Student: The target is a HIT family protein from Hahellaceae.

Its sequence: MQWLSLAVSDCRFCGLVKGTETASVIHQDKDCLAMMDLFPISPGHLLIVPTRHVERFDELTLEELDALSRMTHKLSAAVMLTQLKAKQRPDGYNILNNNGTVAQQHLPHLHIHIIPRYKRDLLKVTGHLFLHAPGLFIAKARRKRLDEQAQLLGSSLAGL

The starting nanobody: QVQLVESGGGLVQAGGSLRLSCAASGSISDNNIMGWYRQAPGKQRELVATINTQGYKYYADSVKGRFTISRDNAKNTVYLQMNSLKPEDTAVYYCRHLGLDDDGITDYWGQGTQVTVSS

Predicted starting complex, target first:
């Protein structure tokens, strides 16, 4: 296992799992790591990753699939309970998982997006999801704001 | 702007124990990772253990089961309890503080403390 870590030493998600890199972490356990997206499409946009370096959803073991799916389900509930935008809770969310470079997977470690949705965000969020990069860009979020959102989500998660 | 003060290194016989401490001071963010790395002569620095502010711990395979990392968030201090020490654990041990401020990620290292395990 550790002998293979030389091939994954450049993977940011593996560094986050090992604690050699930092992010606005919501939750971490032996199976999963959840954190705020640095370039959020919407307030509260988050990522969930398996702790093992695996590239695609179809490469998960059944045990890993169970753990990742349960965490995604629990974090979806936490998203709906959390005031992620100026004292406003989301009105819904998207779950997105891109598998393969042609499907816009730019990091070769499996990650599941949960993208909170708010009333009247249709043009802005739909534009990011469907109109792609050339005419639209996503600003890097401030670390302090991401840390606050991660703490709020972590508190909501613990209450479930 | 974070300063790290390491202590607890020294000479010990194989099978013995040592406890390292590292106190962080200065501009400490609420979200940080503290950890221990080591470098033996002629080798690259390697990860030993990390702990985040939520208490999640990670250990290198070579020390798992023998070493325990812990932290006191109120004191911004991280500890490494090293049990069942082996000669191959001989190295300079470095404390690392990886944190966040308004301008981004901050990364600080201690000066190191020598651990020598004699056979």
């Amino acid at each position: 296992m550790q002998w293979l870590s030389l091939a994954v030493s450049d993977c940011r998600f593996c560094g986050l799992v090992k604690g050699t890199e930092t992010a606005s972490v919501i939750h971490q356990d032996k199976d999963c790591l959840a954190m705020m997206d640095l370039f959020p499409i919407s307030p509260g946009h988050l990522l969930i990753v398996p702790t093992r370096h695996v590239e695609r959803f179809d490469e998960l073991t059944l045990e890993e699939l169970d753990a990742l799916s349960r965490m995604t389900h629990k974090l979806s509930a936490a998203v709906m309970l959390t005031q992620l935008k100026a004292k406003q809770r989301p009105d819904g969310y998207n779950i997105l998982n891109n598998n393969g470079t042609v499907a816009q997977q730019h990091l070769p470690h499996l990650h599941i997006h949960i993208i909170p949705r708010y009333k009247r965000d249709l043009l802005k969020v739909t534009g990011h999801l469907f109109l792609h990069a050339p005419g639209l860009f996503i600003a890097k979020a401030r670390r302090k704001r991401l840390d606050e959102q991660a703490q709020l989500l972590g508190s909501s998660l613990a209450g479930l | 702007q974070v300063q790290l003060v390491e202590s607890g290194g020294g000479l010990v016989q194989a099978g013995g124990s040592l406890r390292l401490s590292c106190a962080a001071s200065g501009s400490i963010s609420d979200n940080n990772i503290m950890g221990w790395y080591r470098q033996a002569p002629g080798k690259q620095r390697e990860l030993v253990a990390t702990i985040n502010t939520q208490g999640y711990k990670y250990y290198a395979d070579s020390v798992k089961g023998r070493f325990t990392i812990s932290r006191d968030n109120a004191k911004n201090t991280v500890y490494l309890q090293m049990n069942s020490l082996k000669p191959e654990d001989t190295a300079v041990y470095y404390c690392r503080h990886l944190g966040l401020d308004d301008d981004g990620i901050t990364d600080y290292w201690g000066q190191g403390t020598q651990v020598t395990v004699s056979s």

Tutor: Every structure and binding effect we discuss is inferred by computation, not measured.

Student: Numbering each chain sequentially, the first round makes the binder substitutions I33N and T50H. What happens?

Tutor: I33, in CDR1, rests against target G19 and T22. T50, in CDR2, touches G19 and hydrogen-bonds to the target's K18 backbone. The pair is predicted to impair binding severely, so the starting design remains our reference. No reliable pose emerges. Lost nonpolar contact or crowding by histidine could be responsible.

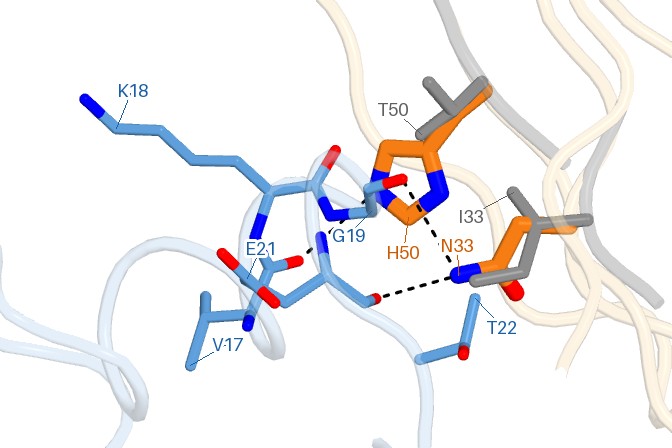
I33N and T50H near target K18, G19 and T22, with old side chains gray, new ones orange and target residues blue. Here and below, any dashes link polar atoms that lie close in one sampled model; some don't hold up in repeat predictions, and the text doesn't count them.

Student: What about Y56L in CDR2, with G99M and L100Y in CDR3?

Tutor: Y56 lies against target Q28 and D29, G99 grazes T22, and L100 meets T22 and R143. The variant is far inferior by the score and cannot be placed with confidence. Two larger neighbors may crowd CDR3, or the ring at 56 may be missed.

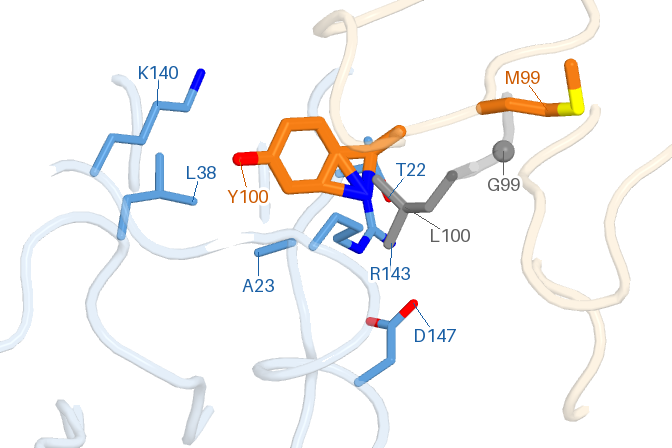
L100Y and G99M beside target T22, A23 and R143.

Student: And D30W with I33V, both in CDR1?

Tutor: D30 has no lasting contact, while I33 touches target G19 and T22. This is predicted to improve binding and becomes the reference. W30 reaches target Q151, and V33 keeps only G19. Binder N31, Q54 and L100 gain contacts with target S24, V25 and A23, respectively. The ring may add buried surface, or the smaller valine may let the loops settle closer.

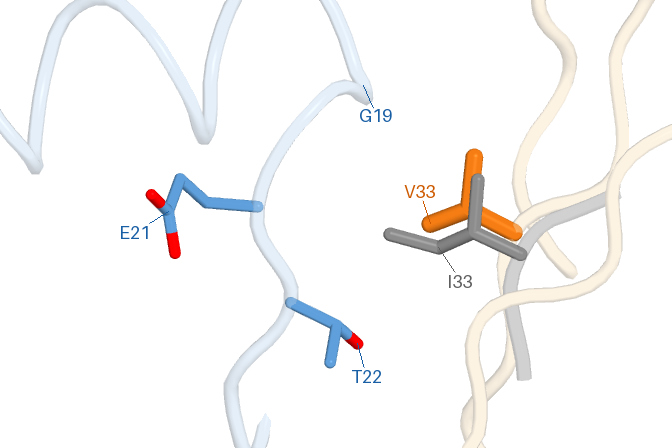
I33V with target G19, E21 and T22.

Student: How do N31P, V33Y and L100F fare?

Tutor: N31, in CDR1, hydrogen-bonds to the target's A23 backbone and touches S24. V33 sits on target G19, and L100 on T22, A23 and R143. The result is a much poorer predicted binder, with no dependable pose. Proline removes hydrogen-bond donors, and the two aromatic rings may not fit.

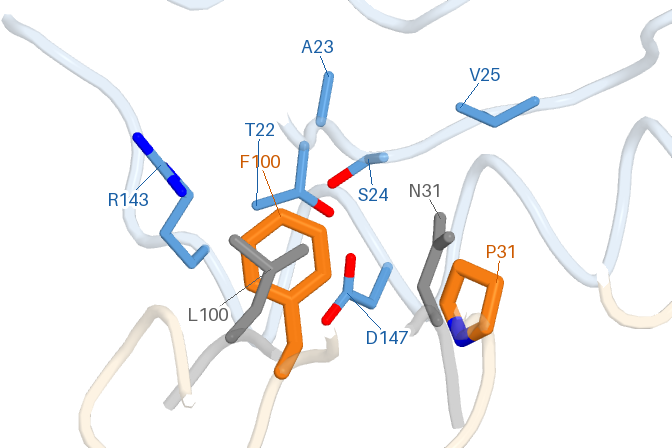
L100F and N31P near target T22, A23, S24 and R143.

Student: What follows from W30D and T50L?

Tutor: W30 touches target Q151, while T50 bonds to the K18 backbone and touches G19. The combination is predicted to destabilize the complex greatly, leaving its geometry uncertain. Since the starting design tolerates D30, suspicion falls on leucine, which is bulkier than threonine and lacks its hydroxyl.

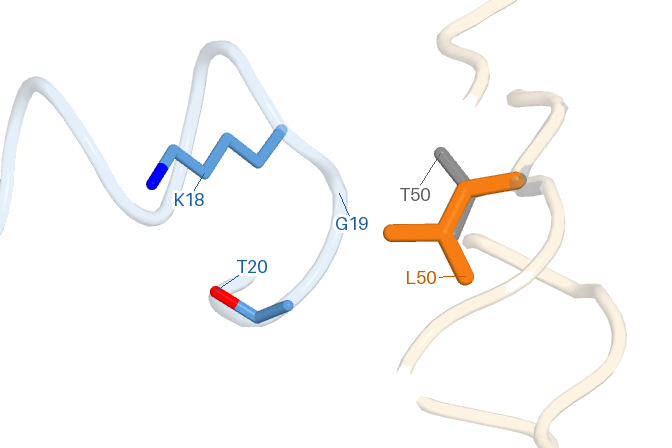
T50L laid onto the earlier design's pose, near target K18, G19 and T20.

Student: Suppose the substitutions are W30E, N32S and I105P?

Tutor: W30 meets target Q151, N32 in CDR1 has no steady partner, and I105 in CDR3 meets target T22. Predicted binding is essentially unchanged, and the reference stays. E30 only brushes target D147 and Q151, while S32 and P105 make no regular contact. New hydrogen bonds, from binder N31 to target D147 and binder Q54 to the target's I26 backbone, may offset the lost packing.

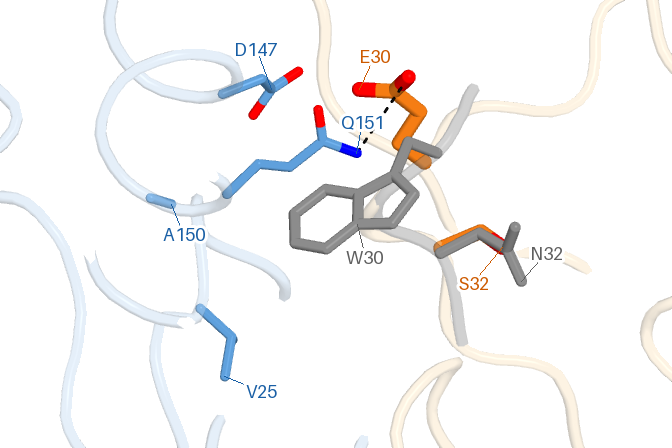
W30E and N32S with target D147, A150 and Q151.

Student: What do Y58Q and I105M do?

Tutor: Y58, in CDR2, leans on target K18, and I105 on target T22. They are predicted to impair binding sharply, and no pose is trustworthy. A ring can cover lysine's long hydrocarbon stretch, which glutamine may do poorly, though methionine could share the blame.

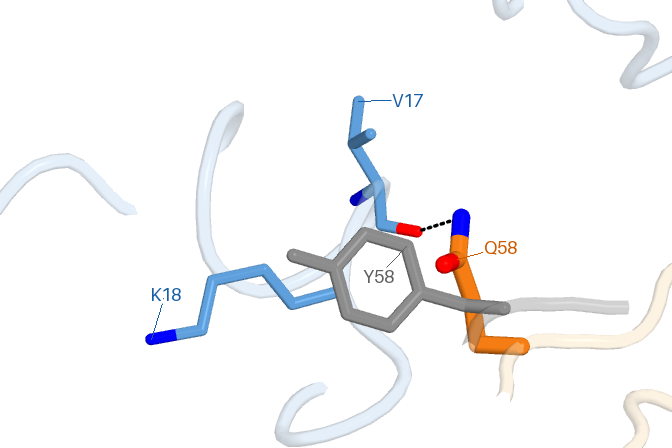
Y58Q beside target V17 and K18.

Student: And Y56E, L98I and D101N?

Tutor: Y56 covers target Q28 and D29. In CDR3, L98 spans target T20, E21 and T22, and D101 skims R143. By the score this is greatly inferior, with no settled placement. Glutamate could be repelled by target D29, and isoleucine's earlier branching may spoil the fit at 98.

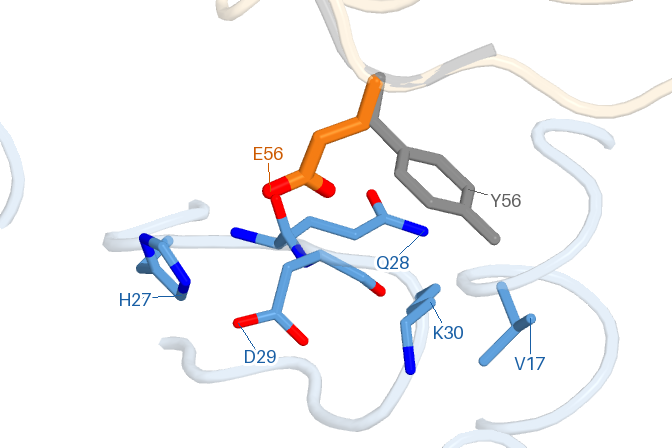
Y56E laid onto the earlier design's pose, near target Q28, D29 and K30.

Student: How about T53I in CDR2, with L100I?

Tutor: T53 has no persistent contact, and L100 touches target T22, A23 and R143. This is a better predicted binder, and both substitutions carry forward. I100 keeps the same partners, I53 gains none, and binder Q54 stops packing against target V25. The contacts do not explain the gain.

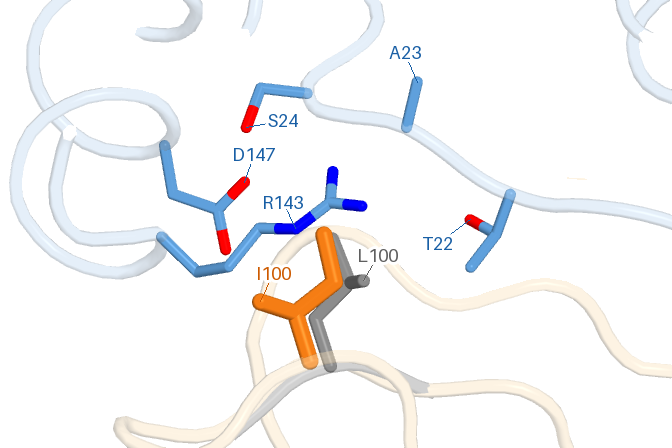
L100I among target T22, A23 and R143.

Student: What comes of I100L, D101L and G104A?

Tutor: I100 contacts target T22, A23 and R143, while its CDR3 neighbors D101 and G104 only graze R143. The variant is inferior by the score. L100 retains just R143, and L101 and A104 have no steady contact. The salt bridge to target R142 passes from binder D102 to D103, suggesting a less favorable loop arrangement.

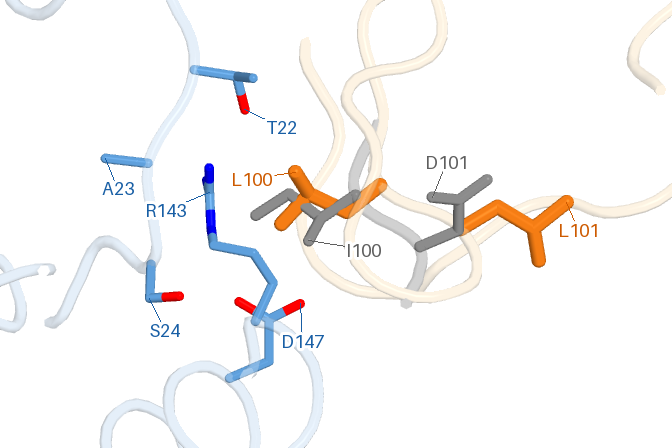
I100L and D101L near target T22, A23 and R143.

Student: And N31Q, G104L and I105F?

Tutor: N31 hydrogen-bonds to the target backbone at A23 and V25, G104 grazes target R143, and I105 touches T22. These substitutions are predicted to destabilize the complex. Q31 loses those bonds, L104 finds no partner, and F105 keeps T22. Binder D103 again pairs with target R142. Glutamine may be too long for asparagine's site, though CDR3 also loses packing.

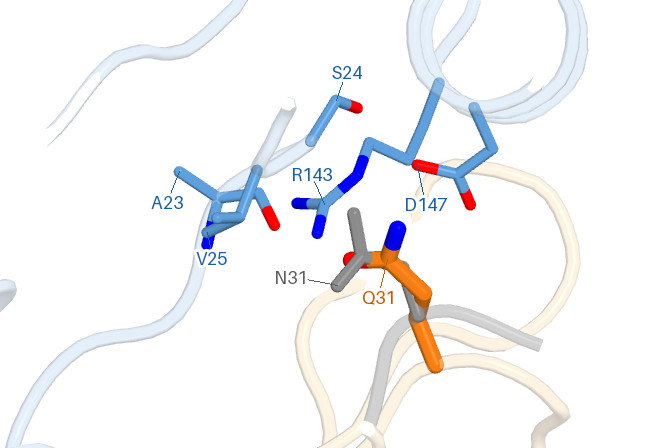
N31Q with target A23, S24, V25 and D147.

Student: What is the effect of W30Y, V33I and Q54N?

Tutor: W30 touches target Q151, V33 touches G19, and Q54 in CDR2 bonds to the target's V25 backbone. We get a poorer predicted binder. Y30 keeps Q151 and I33 adds T22, but N54 loses its bond, perhaps for lack of reach. Binder N31 also trades its bond to target A23 for one to D147.

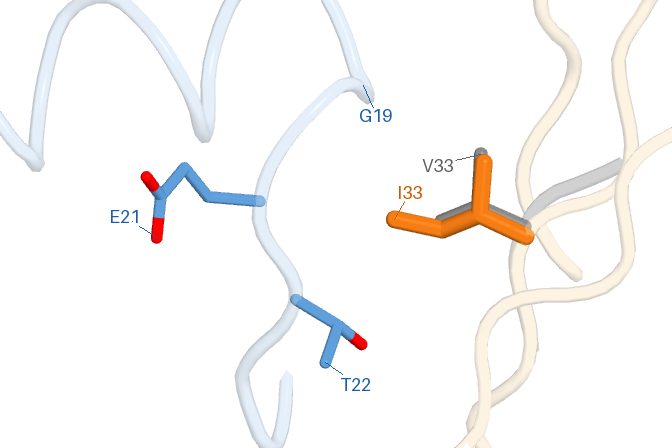
V33I beside target G19, E21 and T22.

Student: How do W30F, N32G and I100S compare?

Tutor: W30 rests on target Q151, N32 has no steady partner, and I100 meets target T22, A23 and R143. The variant is superior by the score and becomes the reference. F30 covers D147, A150 and Q151 on a target helix, S100 hydrogen-bonds to R143, and G32 stays unengaged. Binder N31 shifts its bonds from target A23 and V25 to T22 and D147. Broader helix contact or the new polar bonds may help, but the substitutions are not separated.

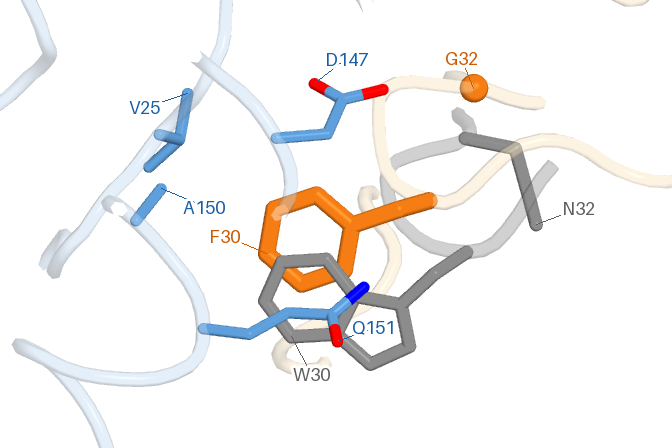
W30F and N32G near target D147, A150 and Q151.

Student: What about F30W and S100L?

Tutor: F30 covers that helix patch, and S100 bonds to target R143. The variant is about level by the score, so the reference holds. W30 covers the same patch, so that reach is not unique to phenylalanine. L100 lies against target T22 and R143, perhaps compensating for the lost hydrogen bond.

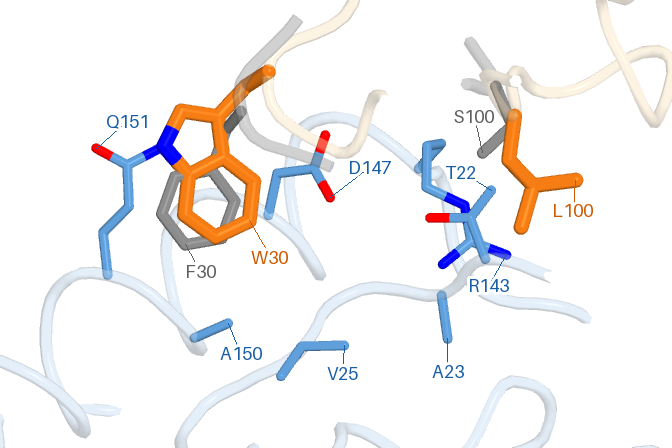
F30W and S100L with target T22, R143, D147 and Q151.

Student: And F30W, G32N and S100E?

Tutor: Again F30 sits on the helix and S100 bonds to target R143, while G32 lacks a partner. This is predicted to stabilize the complex and becomes the reference. W30 keeps the patch, N32 makes no steady contact, and E100 both lies along R143 and forms a salt bridge with it. Only E100 distinguishes this design from the earlier I100 reference, which supports charge pairing as the reason.

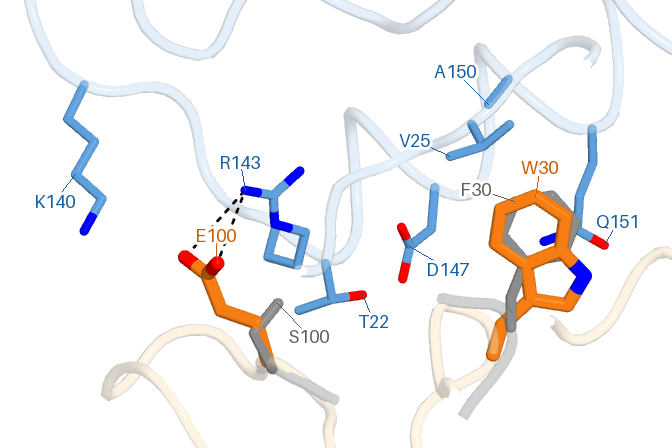
F30W and S100E near target R143, D147, A150 and Q151.

Student: What happens with Y58E and E100D?

Tutor: Y58 leans on target K18, and E100 pairs with target R143. The variant is a far poorer predicted binder, without a credible pose. Aspartate may fall short of the arginine, and an acid at 58 may not replace the ring's packing, even beside lysine.

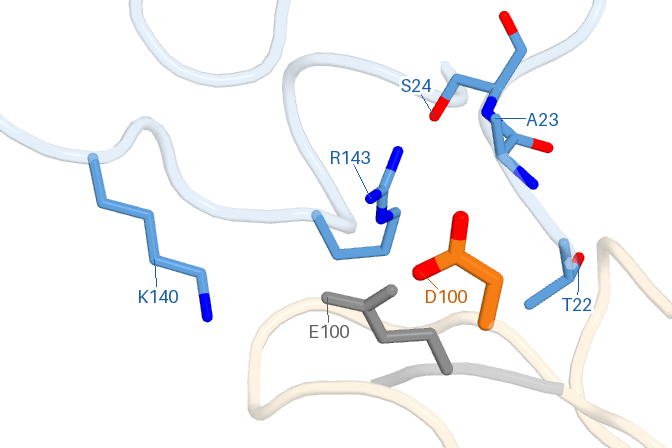
E100D laid onto the earlier design's pose, near target T22, K140 and R143.

Student: And V33F with R96Q?

Tutor: V33 sits on target G19, and R96 in CDR3 lightly brushes target T20. The pair is predicted to impair binding heavily. F33 still touches G19, Q96 has no lasting contact, and binder N31 loses its hydrogen bonds to target T22. The ring may displace CDR1, though losing arginine could also matter.

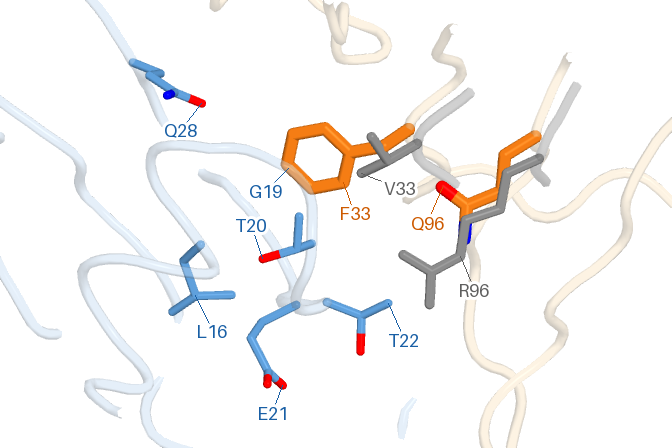
V33F and R96Q near target G19, T20 and T22.

Student: Which design comes out best overall?

Tutor: The reference that introduces E100. It carries D30W, I33V, T53I and L100E, and is a far better predicted binder than the start, with a confidently modelled interface.

Its sequence: QVQLVESGGGLVQAGGSLRLSCAASGSISWNNVMGWYRQAPGKQRELVATINIQGYKYYADSVKGRFTISRDNAKNTVYLQMNSLKPEDTAVYYCRHLGEDDDGITDYWGQGTQVTVSS

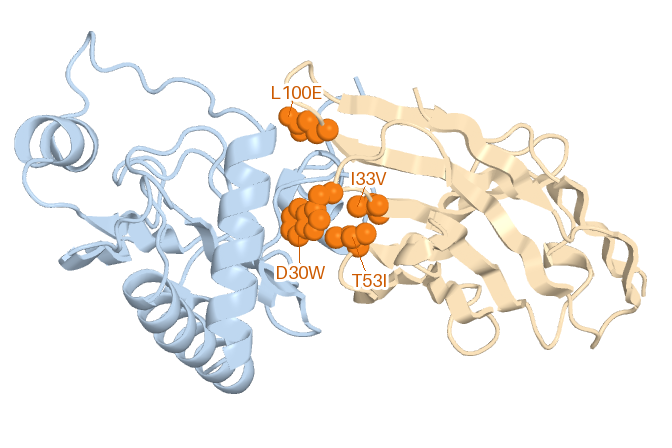
The whole final complex, with the target pale blue, the binder pale orange and side chains that differ from the start as orange spheres.

Student: So what does this target want from a binder?

Tutor: The predictions favor a close fit around the target's stretch from K18 to T22: compact V33 and T50 against G19, Y58 along K18, L98 across the loop, and N31 hydrogen-bonding to both T22 and D147. Nearby, binder N52 bonds to target Q28, binder Q54 reaches the V25 backbone, and binder Y56 covers Q28 and D29.

They also favor an aromatic residue at binder position 30, against the helix around Q151, although one variant with glutamate there holds level. Position 100 accepts several side chains, but glutamate facing target R143 features in the best design, alongside binder D102 pairing with target R142.

They disfavor bulk at 33 or 50, replacing N31, shortening Q54 or E100, and removing the tyrosines at 56 and 58. Those warnings all come from combined substitutions, so each remains an inference.